A helical surface that mixes aromatic rings and aliphatic side chains with scattered polar groups poses an awkward chemical problem: a binder has to cover the greasy parts without burying polar atoms that have no partner. Here that surface belonged to a phasin domain-containing protein, and the binder was a 63-residue minibinder. All structures, and every verdict on whether a swap helped, hurt or left binding alone, were computed rather than measured.

Target sequence: MFKVEDFQNYGKEQFETAVNSATTVQNGLHAIATAYGDYTKKSFEDTKSYVEKLSGVKSLDKVLEVQTEYAKSAYETFVADSQKIAGLYSDLAKQAFKPLEGLAAKFTPPAAH

Starting binder: SREKIIEKITELQIENEIKQPKLFEEAILAAALGDPEGYERQAERFQEDQEEFRKSIIELIND

The two are predicted to dock like this:
Amino acid sequence: MFKVEDFQNYGKEQFETAVNSATTVQNGLHAIATAYGDYTKKSFEDTKSYVEKLSGVKSLDKVLEVQTEYAKSAYETFVADSQKIAGLYSDLAKQAFKPLEGLAAKFTPPAAH
Amino acid sequence: SREKIIEKITELQIENEIKQPKLFEEAILAAALGDPEGYERQAERFQEDQEEFRKSIIELIND
């Protein structure tokens, strides 16, 4: 027997789930924006250091050494930070869709093909 | 002059930096979607752009 109180509790739970999902999304987006900002700042600082090193070198061989060092560091930062931000997106998706996994299980046939 | 050369290298570096955000975003999307081949393609393009930049520096210094 479905009571009015049971319906009201169901609605409250759905509202709280929506609010918690929105908070999780907001926090996740903030973390992603912060990580993008950190990458941009590091890229700018590394570029500045690269230019400063170049102003002190006198030969083509030294220019190429400085450029090669910069390129290696830039690639390592690209890989590390792109993987970090991809992980933040994956974490966000998992947390934002966690309540929906329970609903999907209830609507999905047990032997889905 | 050396000052002019350094200024031009700085300009080339900034032009190269403008290209990188798109590659970075595409690499993030590929990794997040579990597409390792798509990720490797963007990482390789990043290295190719760095090599093109290196060649431009060599041409500038040899001018």
């Amino acid at each position: 027997m479905f009571k009015v109180e049971d319906f009201q509790n169901y609605g409250k739970e759905q509202f709280e789930t929506a609010v918690n999902s929105a908070t999780t999304v907001q926090n996740g987006l903030h973390a992603i924006a912060t990580a993008y900002g950190d990458y941009t700042k590091k890229s700018f600082e590394d570029t500045k250091s690269y230019v400063e090193k170049l102003s002190g070198v006198k030969s083509l061989d030294k220019v190429l050494e400085v450029q090669t060092e910069y390129a290696k560091s830039a690639y390592e930062t690209f890989v590390a930070d792109s993987q970090k931000i991809a992980g933040l997106y994956s974490d966000l998706a998992k947390q934002a869709f966690k309540p929906l996994e329970g609903l999907a299980a209830k609507f999905t046939p047990p032997a889905a093909h | 002059s050396r000052e002019k050369i350094i200024e031009k290298i700085t300009e080339l570096q900034i032009e190269n930096e403008i290209k990188q955000p798109k590659l970075f975003e595409e690499a993030i999307l590929a990794a997040a979607l579990g597409d390792p081949e798509g990720y490797e393609r963007q990482a390789e393009r990043f290295q190719e752009d760095q090599e093109e930049f290196r060649k431009s520096i060599i041409e500038l210094i040899n001018d």

The binder met the target with two helices. Each trial made one or two swaps in the working design, meaning the best sequence up to that point, and swap names always refer to binder positions.

Trial 1, Q13D, was predicted to destabilize the complex severely. On the binder's first helix, Gln13 had rested against target Tyr50 and Tyr70 and hydrogen bonded to the latter. The aspartate variant could not be placed reliably. A shorter, charged side chain probably struggled to reach Tyr70 and paid heavily for shedding water beside the rings.

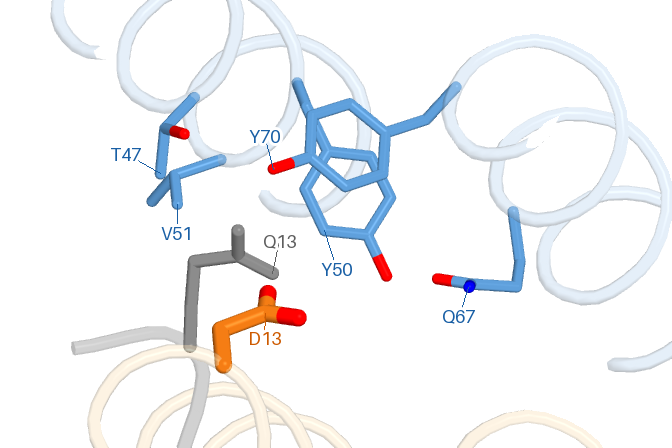
Q13D beside target Tyr50, Gln67 and Tyr70, with the old side chain in gray, the new one in orange and target residues in blue. Throughout, dashed lines are the polar contacts of just the one model drawn; the discussion ignores those that don't recur across predictions.

A43N+N62V, in trial 2, came out behind in the prediction. Both positions lay on the binder's second helix, where Ala43 had only grazed target Tyr75 and Phe78 and Asn62 had no lasting contact. No dependable model of the variant emerged. A polar amide may have suited that aromatic patch poorly, but the two swaps could not be separated.

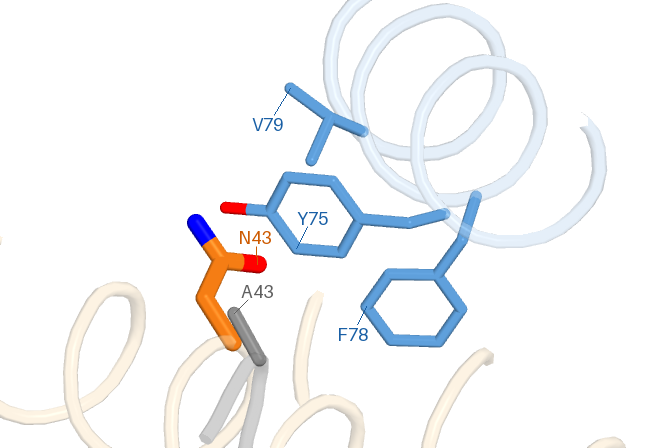
A43N with target Tyr75, Phe78 and Val79.

In trial 3, Y39W+Q47F was predicted to bind worse. Binder Tyr39 had hydrogen bonded to target Ser82 and leaned on Gln83, while binder Gln47 lay against target Tyr75. Tryptophan lacks the tyrosine hydroxyl and both swaps added bulk to the second helix, but the variant's placement was too uncertain to show whether either effect mattered.

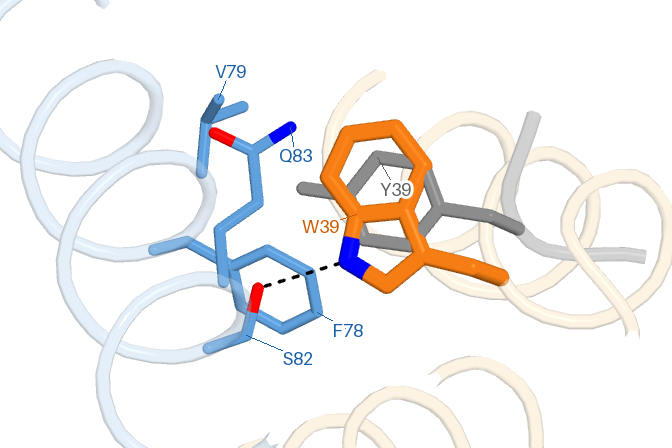
Y39W near target Phe78, Val79, Ser82 and Gln83.

Trial 4 introduced E17I+A43V, and predicted binding was improved. Binder Glu17, on the first helix, had hydrogen bonded to target Thr47 and Tyr70; isoleucine replaced those bonds with nonpolar contact to Thr47. Binder Val43 settled against target Tyr75 and Phe78, which alanine had hardly reached. Removing a charge from the interface or filling a gap could each explain the gain. Both swaps entered the working design.

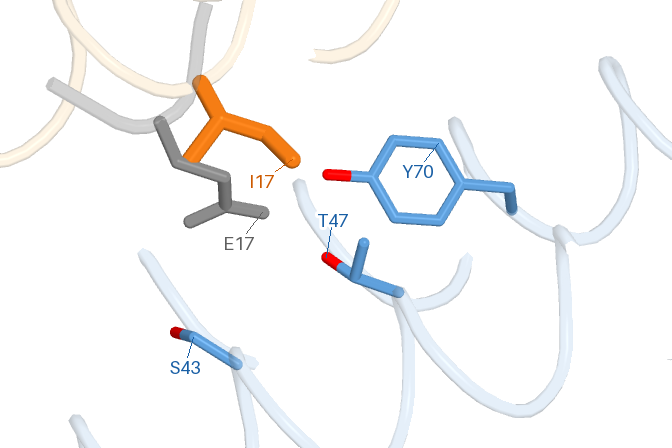
E17I alongside target Ser43, Thr47 and Tyr70.

With F46V in trial 5, predicted binding was sharply reduced. Binder Phe46 had extended from the second helix to target Ala74, Tyr75 and Phe78. The variant gave no trustworthy bound arrangement, though a short, branched valine was presumably unable to cover the surface that the ring had spanned.

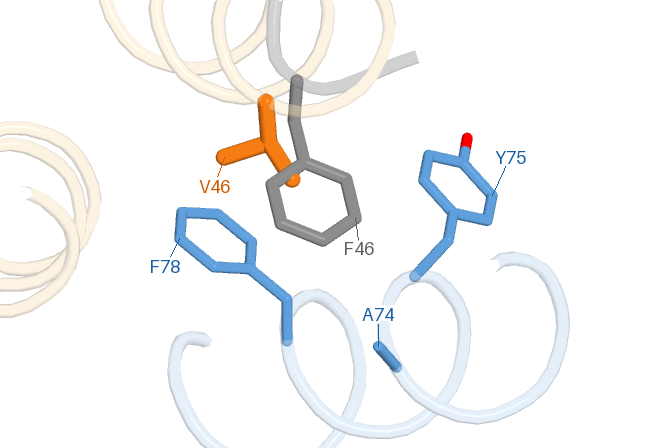
F46V facing target Ala74, Tyr75 and Phe78.

Trial 6, F24Y+I61L, was predicted to be strongly deleterious. Binder Phe24, on the first helix, had sat among target Tyr36, Tyr39, Phe78, Asp81, Ser82 and Ile85. Tyrosine kept those neighbours and added a hydrogen bond to the Asp81 backbone. Near the binder's C-terminus, Leu61 retained target Leu60 and Leu64 but lost Val63. Binder Val43 also left target Phe78, and binder Arg54 lost a bond to the backbone of target Leu64. Fitting a hydroxyl into a snug pocket may have cost more than its bond repaid, although I61L could share the blame.

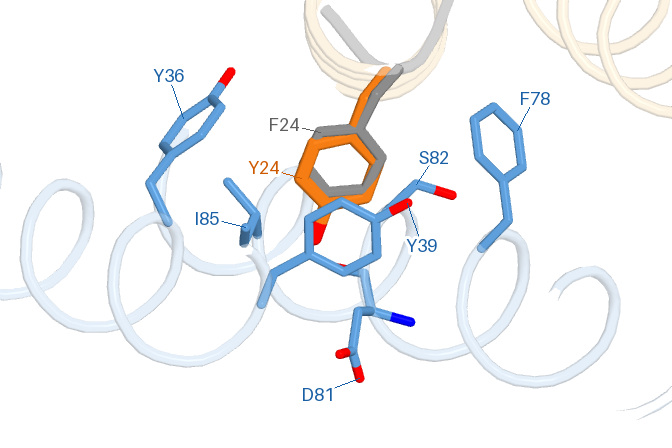
F24Y among target Tyr36, Tyr39, Phe78, Asp81, Ser82 and Ile85.

I28V, in trial 7, was predicted to stabilize the complex. Late in the first helix, binder Ile28 had touched target Tyr36, Ser82, Ile85, Ala86 and Tyr89. Valine kept Ser82, Ile85 and Tyr89, and the distant binder Arg2 gained contact with target Lys58. The contacts alone did not explain the improvement; perhaps the smaller side chain let the helix seat more comfortably. Val28 was carried forward.

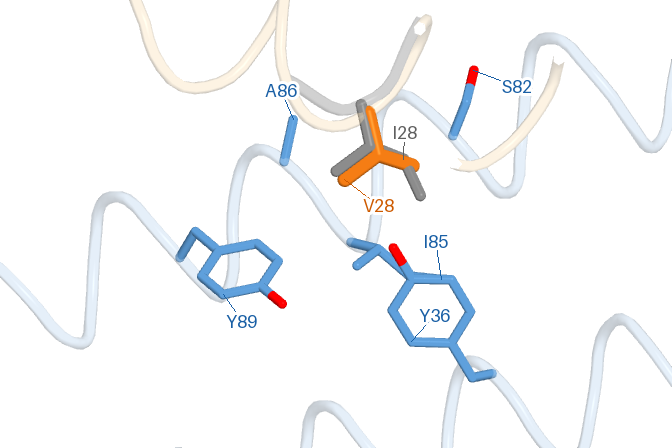
I28V with target Tyr36, Ser82, Ile85, Ala86 and Tyr89.

Trial 8 made the swap A27Y, which came out far behind in the prediction. Binder Ala27 had placed its methyl group directly against target Phe78. The tyrosine variant had no reliable placement, and the likeliest reading was that a large ring found no room where the first helix ran so close to the target.

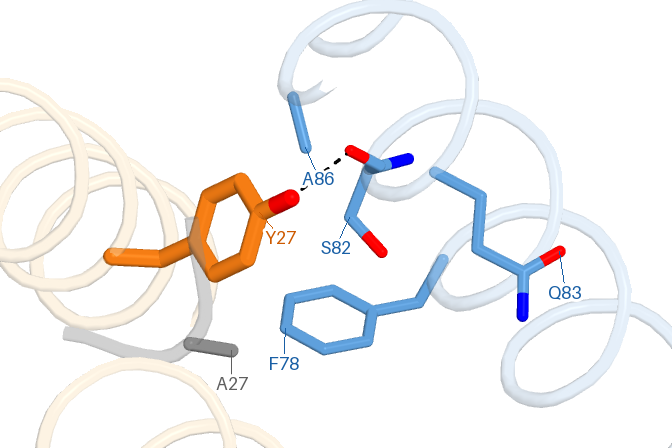
A27Y next to target Phe78, Ser82, Gln83 and Ala86.

In trial 9, A31Y+Q50D reduced predicted binding. Binder Ala31 had only brushed target Ala86, whereas tyrosine lay against both Gln83 and Ala86. Binder Gln50 had skimmed target Gln67 and Tyr70, and aspartate hydrogen bonded to Gln67. Elsewhere, binder Arg2 and Val28 gained target Leu60 and Ala86 respectively, while binder Phe53 and Arg54 lost their packing against target Tyr50 and Gln67. Those second-helix losses may have outweighed the gains, with neither swap singled out.

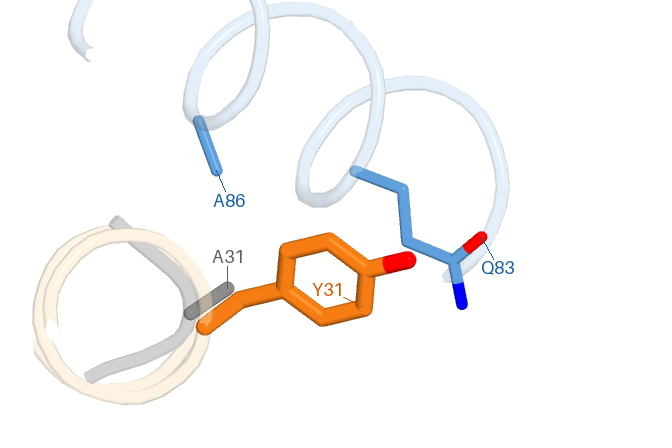
A31Y beside target Gln83 and Ala86.

Q20E+I61L was predicted to be deleterious in trial 10. Binder Gln20 had made glancing contact with target Tyr39 and Tyr70, and glutamate formed hydrogen bonds to target Tyr39 and Ser43. Binder Leu61 kept target Leu60 and added Val63. These gains left the outcome unexplained, although stripping water from a carboxylate can cost more than its new bonds return.

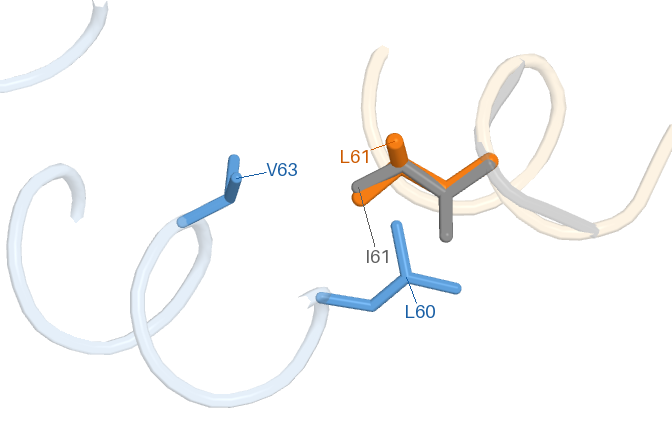
I61L with target Leu60 and Val63.

Trial 11, R54A, was predicted to bind worse than the working design. From the second helix, binder Arg54 had hydrogen bonded to target Gln67 and Thr68 while lying along Gln67. Alanine scarcely reached Gln67, and binder Arg2 also lost its hold on target Lys58. The long polar side chain appeared to be doing useful work.

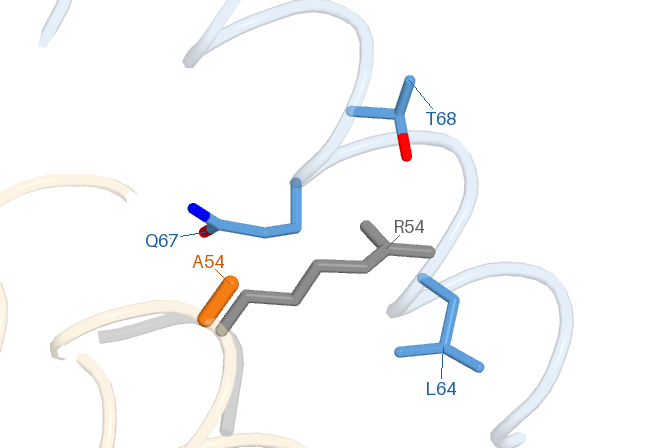
R54A opposite target Leu64, Gln67 and Thr68.

For trial 12, A32G+I61L came out behind in the prediction. Binder Ala32 had rested on target Ala86, which glycine hardly touched, while binder position 61 met target Leu60 with either side chain. Binder Thr10 and Glu25 picked up target Val51 and Tyr36 respectively, but binder Arg2 lost its bond to the backbone of target Lys58. Glycine's missing methyl and poor helix propensity were plausible causes, though it was not tested alone.

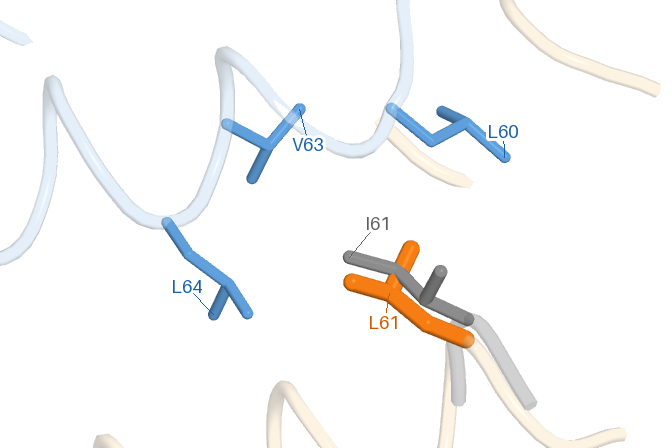
I61L near target Leu60, Val63 and Leu64.

Y39D, in trial 13, was predicted to destabilize the complex greatly. The hydrogen bond from binder Tyr39 to target Ser82 gave way to one from aspartate to target Gln83. Binder Val43 gained target Tyr75 and Val79, binder Glu25 gained target Tyr36, and binder Arg2 lost its bond to the target backbone. Together with the earlier tryptophan variant, this suggested that the site preferred a hydroxyl held out on a ring toward Ser82.

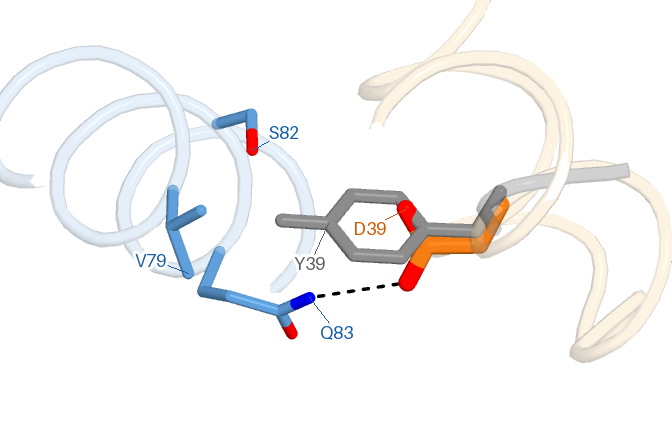
Y39D with target Val79, Ser82 and Gln83.

Trial 14 tested R2W, and predicted binding was essentially unchanged. At the start of the first helix, binder Arg2 had lain against target Lys58 and hydrogen bonded to its backbone. Tryptophan gave up the bond but touched both Lys58 and Ser59, apparently an even trade at the edge of the interface. The working design kept arginine.

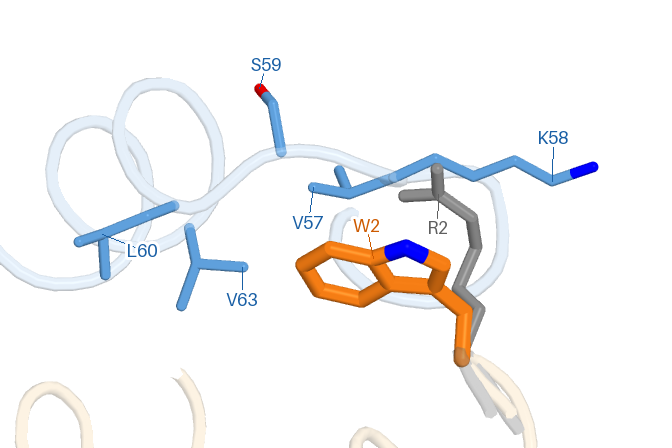
R2W alongside target Val57, Lys58, Ser59 and Leu60.

In trial 15, R54G was predicted to be deleterious. Binder Arg54's hydrogen bonds to target Gln67 and Thr68 disappeared, leaving only a faint contact with Gln67. Since helix-friendly alanine had also fallen behind, the missing side chain was a more economical explanation than glycine's flexibility alone.

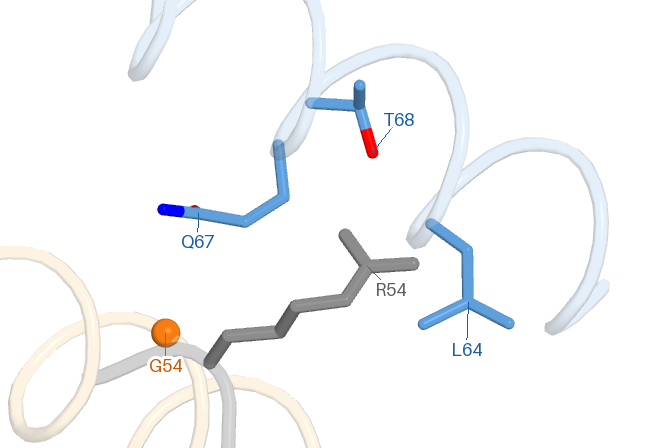
R54G facing target Leu64, Gln67 and Thr68.

With F46M in trial 16, predicted binding was reduced. Methionine still reached target Ala74, Tyr75 and Phe78, and binder Gln50 gained contact with target Ala71 and a bond to Gln67. However, binder Gln13 and Arg54 lost their bonds to target Tyr70 and Gln67 respectively, and binder Phe53 left target Tyr50. A flexible hydrophobic chain seemed only a partial substitute for a rigid, flat ring.

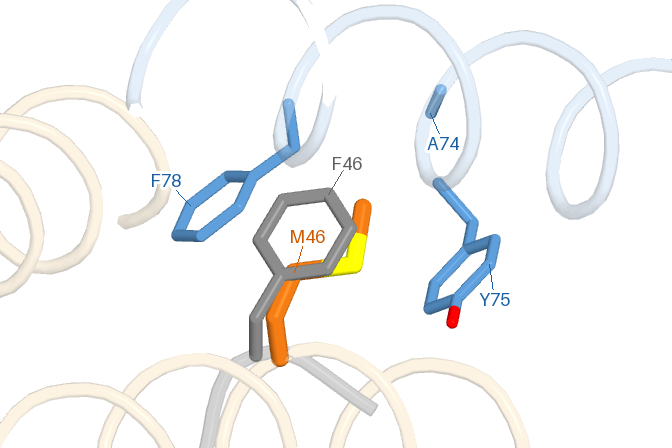
F46M against target Ala74, Tyr75 and Phe78.

Trial 17, F24Q+I57A, was predicted to bind much worse. Binder Phe24 had filled the pocket that included target Tyr36, Tyr39, Phe78 and Ile85, and binder Ile57 had met target Leu64 and Gln67. The variant could not be positioned with confidence. Removing hydrophobic surface from both helices was the probable cause, with each swap's share unknown.

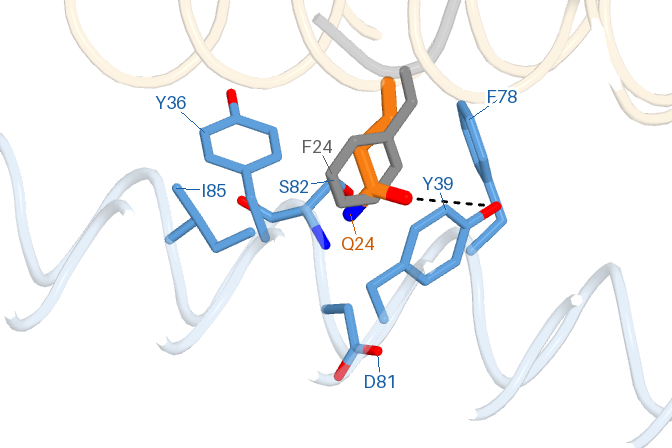
F24Q among target Tyr36, Tyr39, Phe78, Asp81, Ser82 and Ile85.

Trial 18 applied F46V to the working design that now held Val28, and it came out far behind in the prediction. Valine kept target Phe78 but lost Ala74 and Tyr75, and binder Arg54 let go of target Gln67. New contacts from binder Val28, Val43 and Gln50 to target Ala86, Tyr75 and Ala71 respectively did not compensate. The order of phenylalanine, then methionine, then valine suggested that both reach and ring shape mattered.

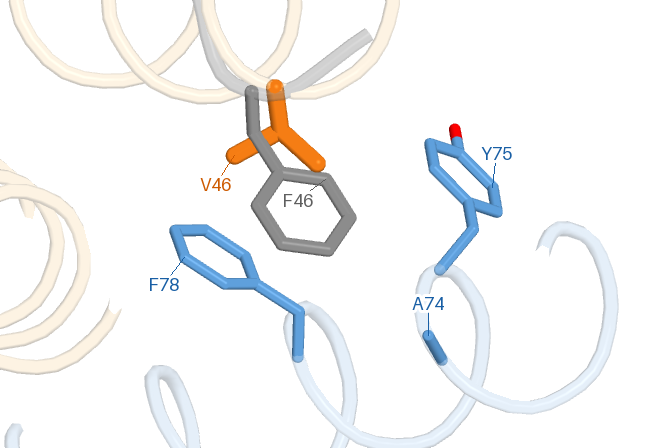
F46V with target Ala74, Tyr75 and Phe78.

The best design overall was the one from trial 7, carrying E17I+I28V+A43V. It was predicted to bind far better than the starting binder, and its interface was modelled with confidence.

Final binder: SREKIIEKITELQIENIIKQPKLFEEAVLAAALGDPEGYERQVERFQEDQEEFRKSIIELIND

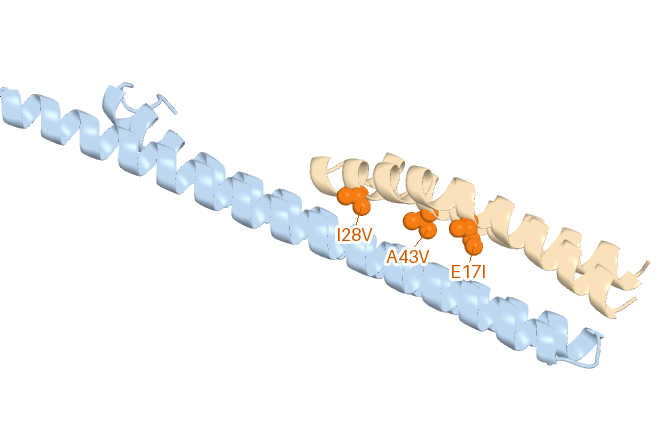
The whole final complex, with the target in pale blue, the binder in pale orange and side chains that differ from the start as orange spheres.

Against this target, the predictions favored a hydrophobic core built around target Phe78, with binder Phe24 in the pocket that included target Tyr36, Tyr39 and Ile85, and binder Phe46 across target Ala74, Tyr75 and Phe78. The case for Phe46 was the cleaner one, since Phe24 was only changed in pairs. Around these rings they favored modest nonpolar side chains on the binder: alanine at 27, valine at 28, probably alanine at 32, and Ile17 with Val43 as a pair. The favored polar residues had long reach, with binder Gln13 bonding to target Tyr70, binder Tyr39 to target Ser82, and binder Arg54 to target Gln67 and Thr68. Binder Ile57, Ile58 and Ile61 covered the patch at target Leu60 and Leu64, though none was probed alone, and binder position 2 accepted arginine or tryptophan.

The predictions disfavored shrinking binder Phe46 or Arg54, putting a large ring at 27, and placing aspartate at 13 or 39. Extra hydrogen bonds were a poor guide on their own: several variants gained one and still fell behind, while the pair of swaps that gave up binder Glu17's bonds came out ahead in the prediction.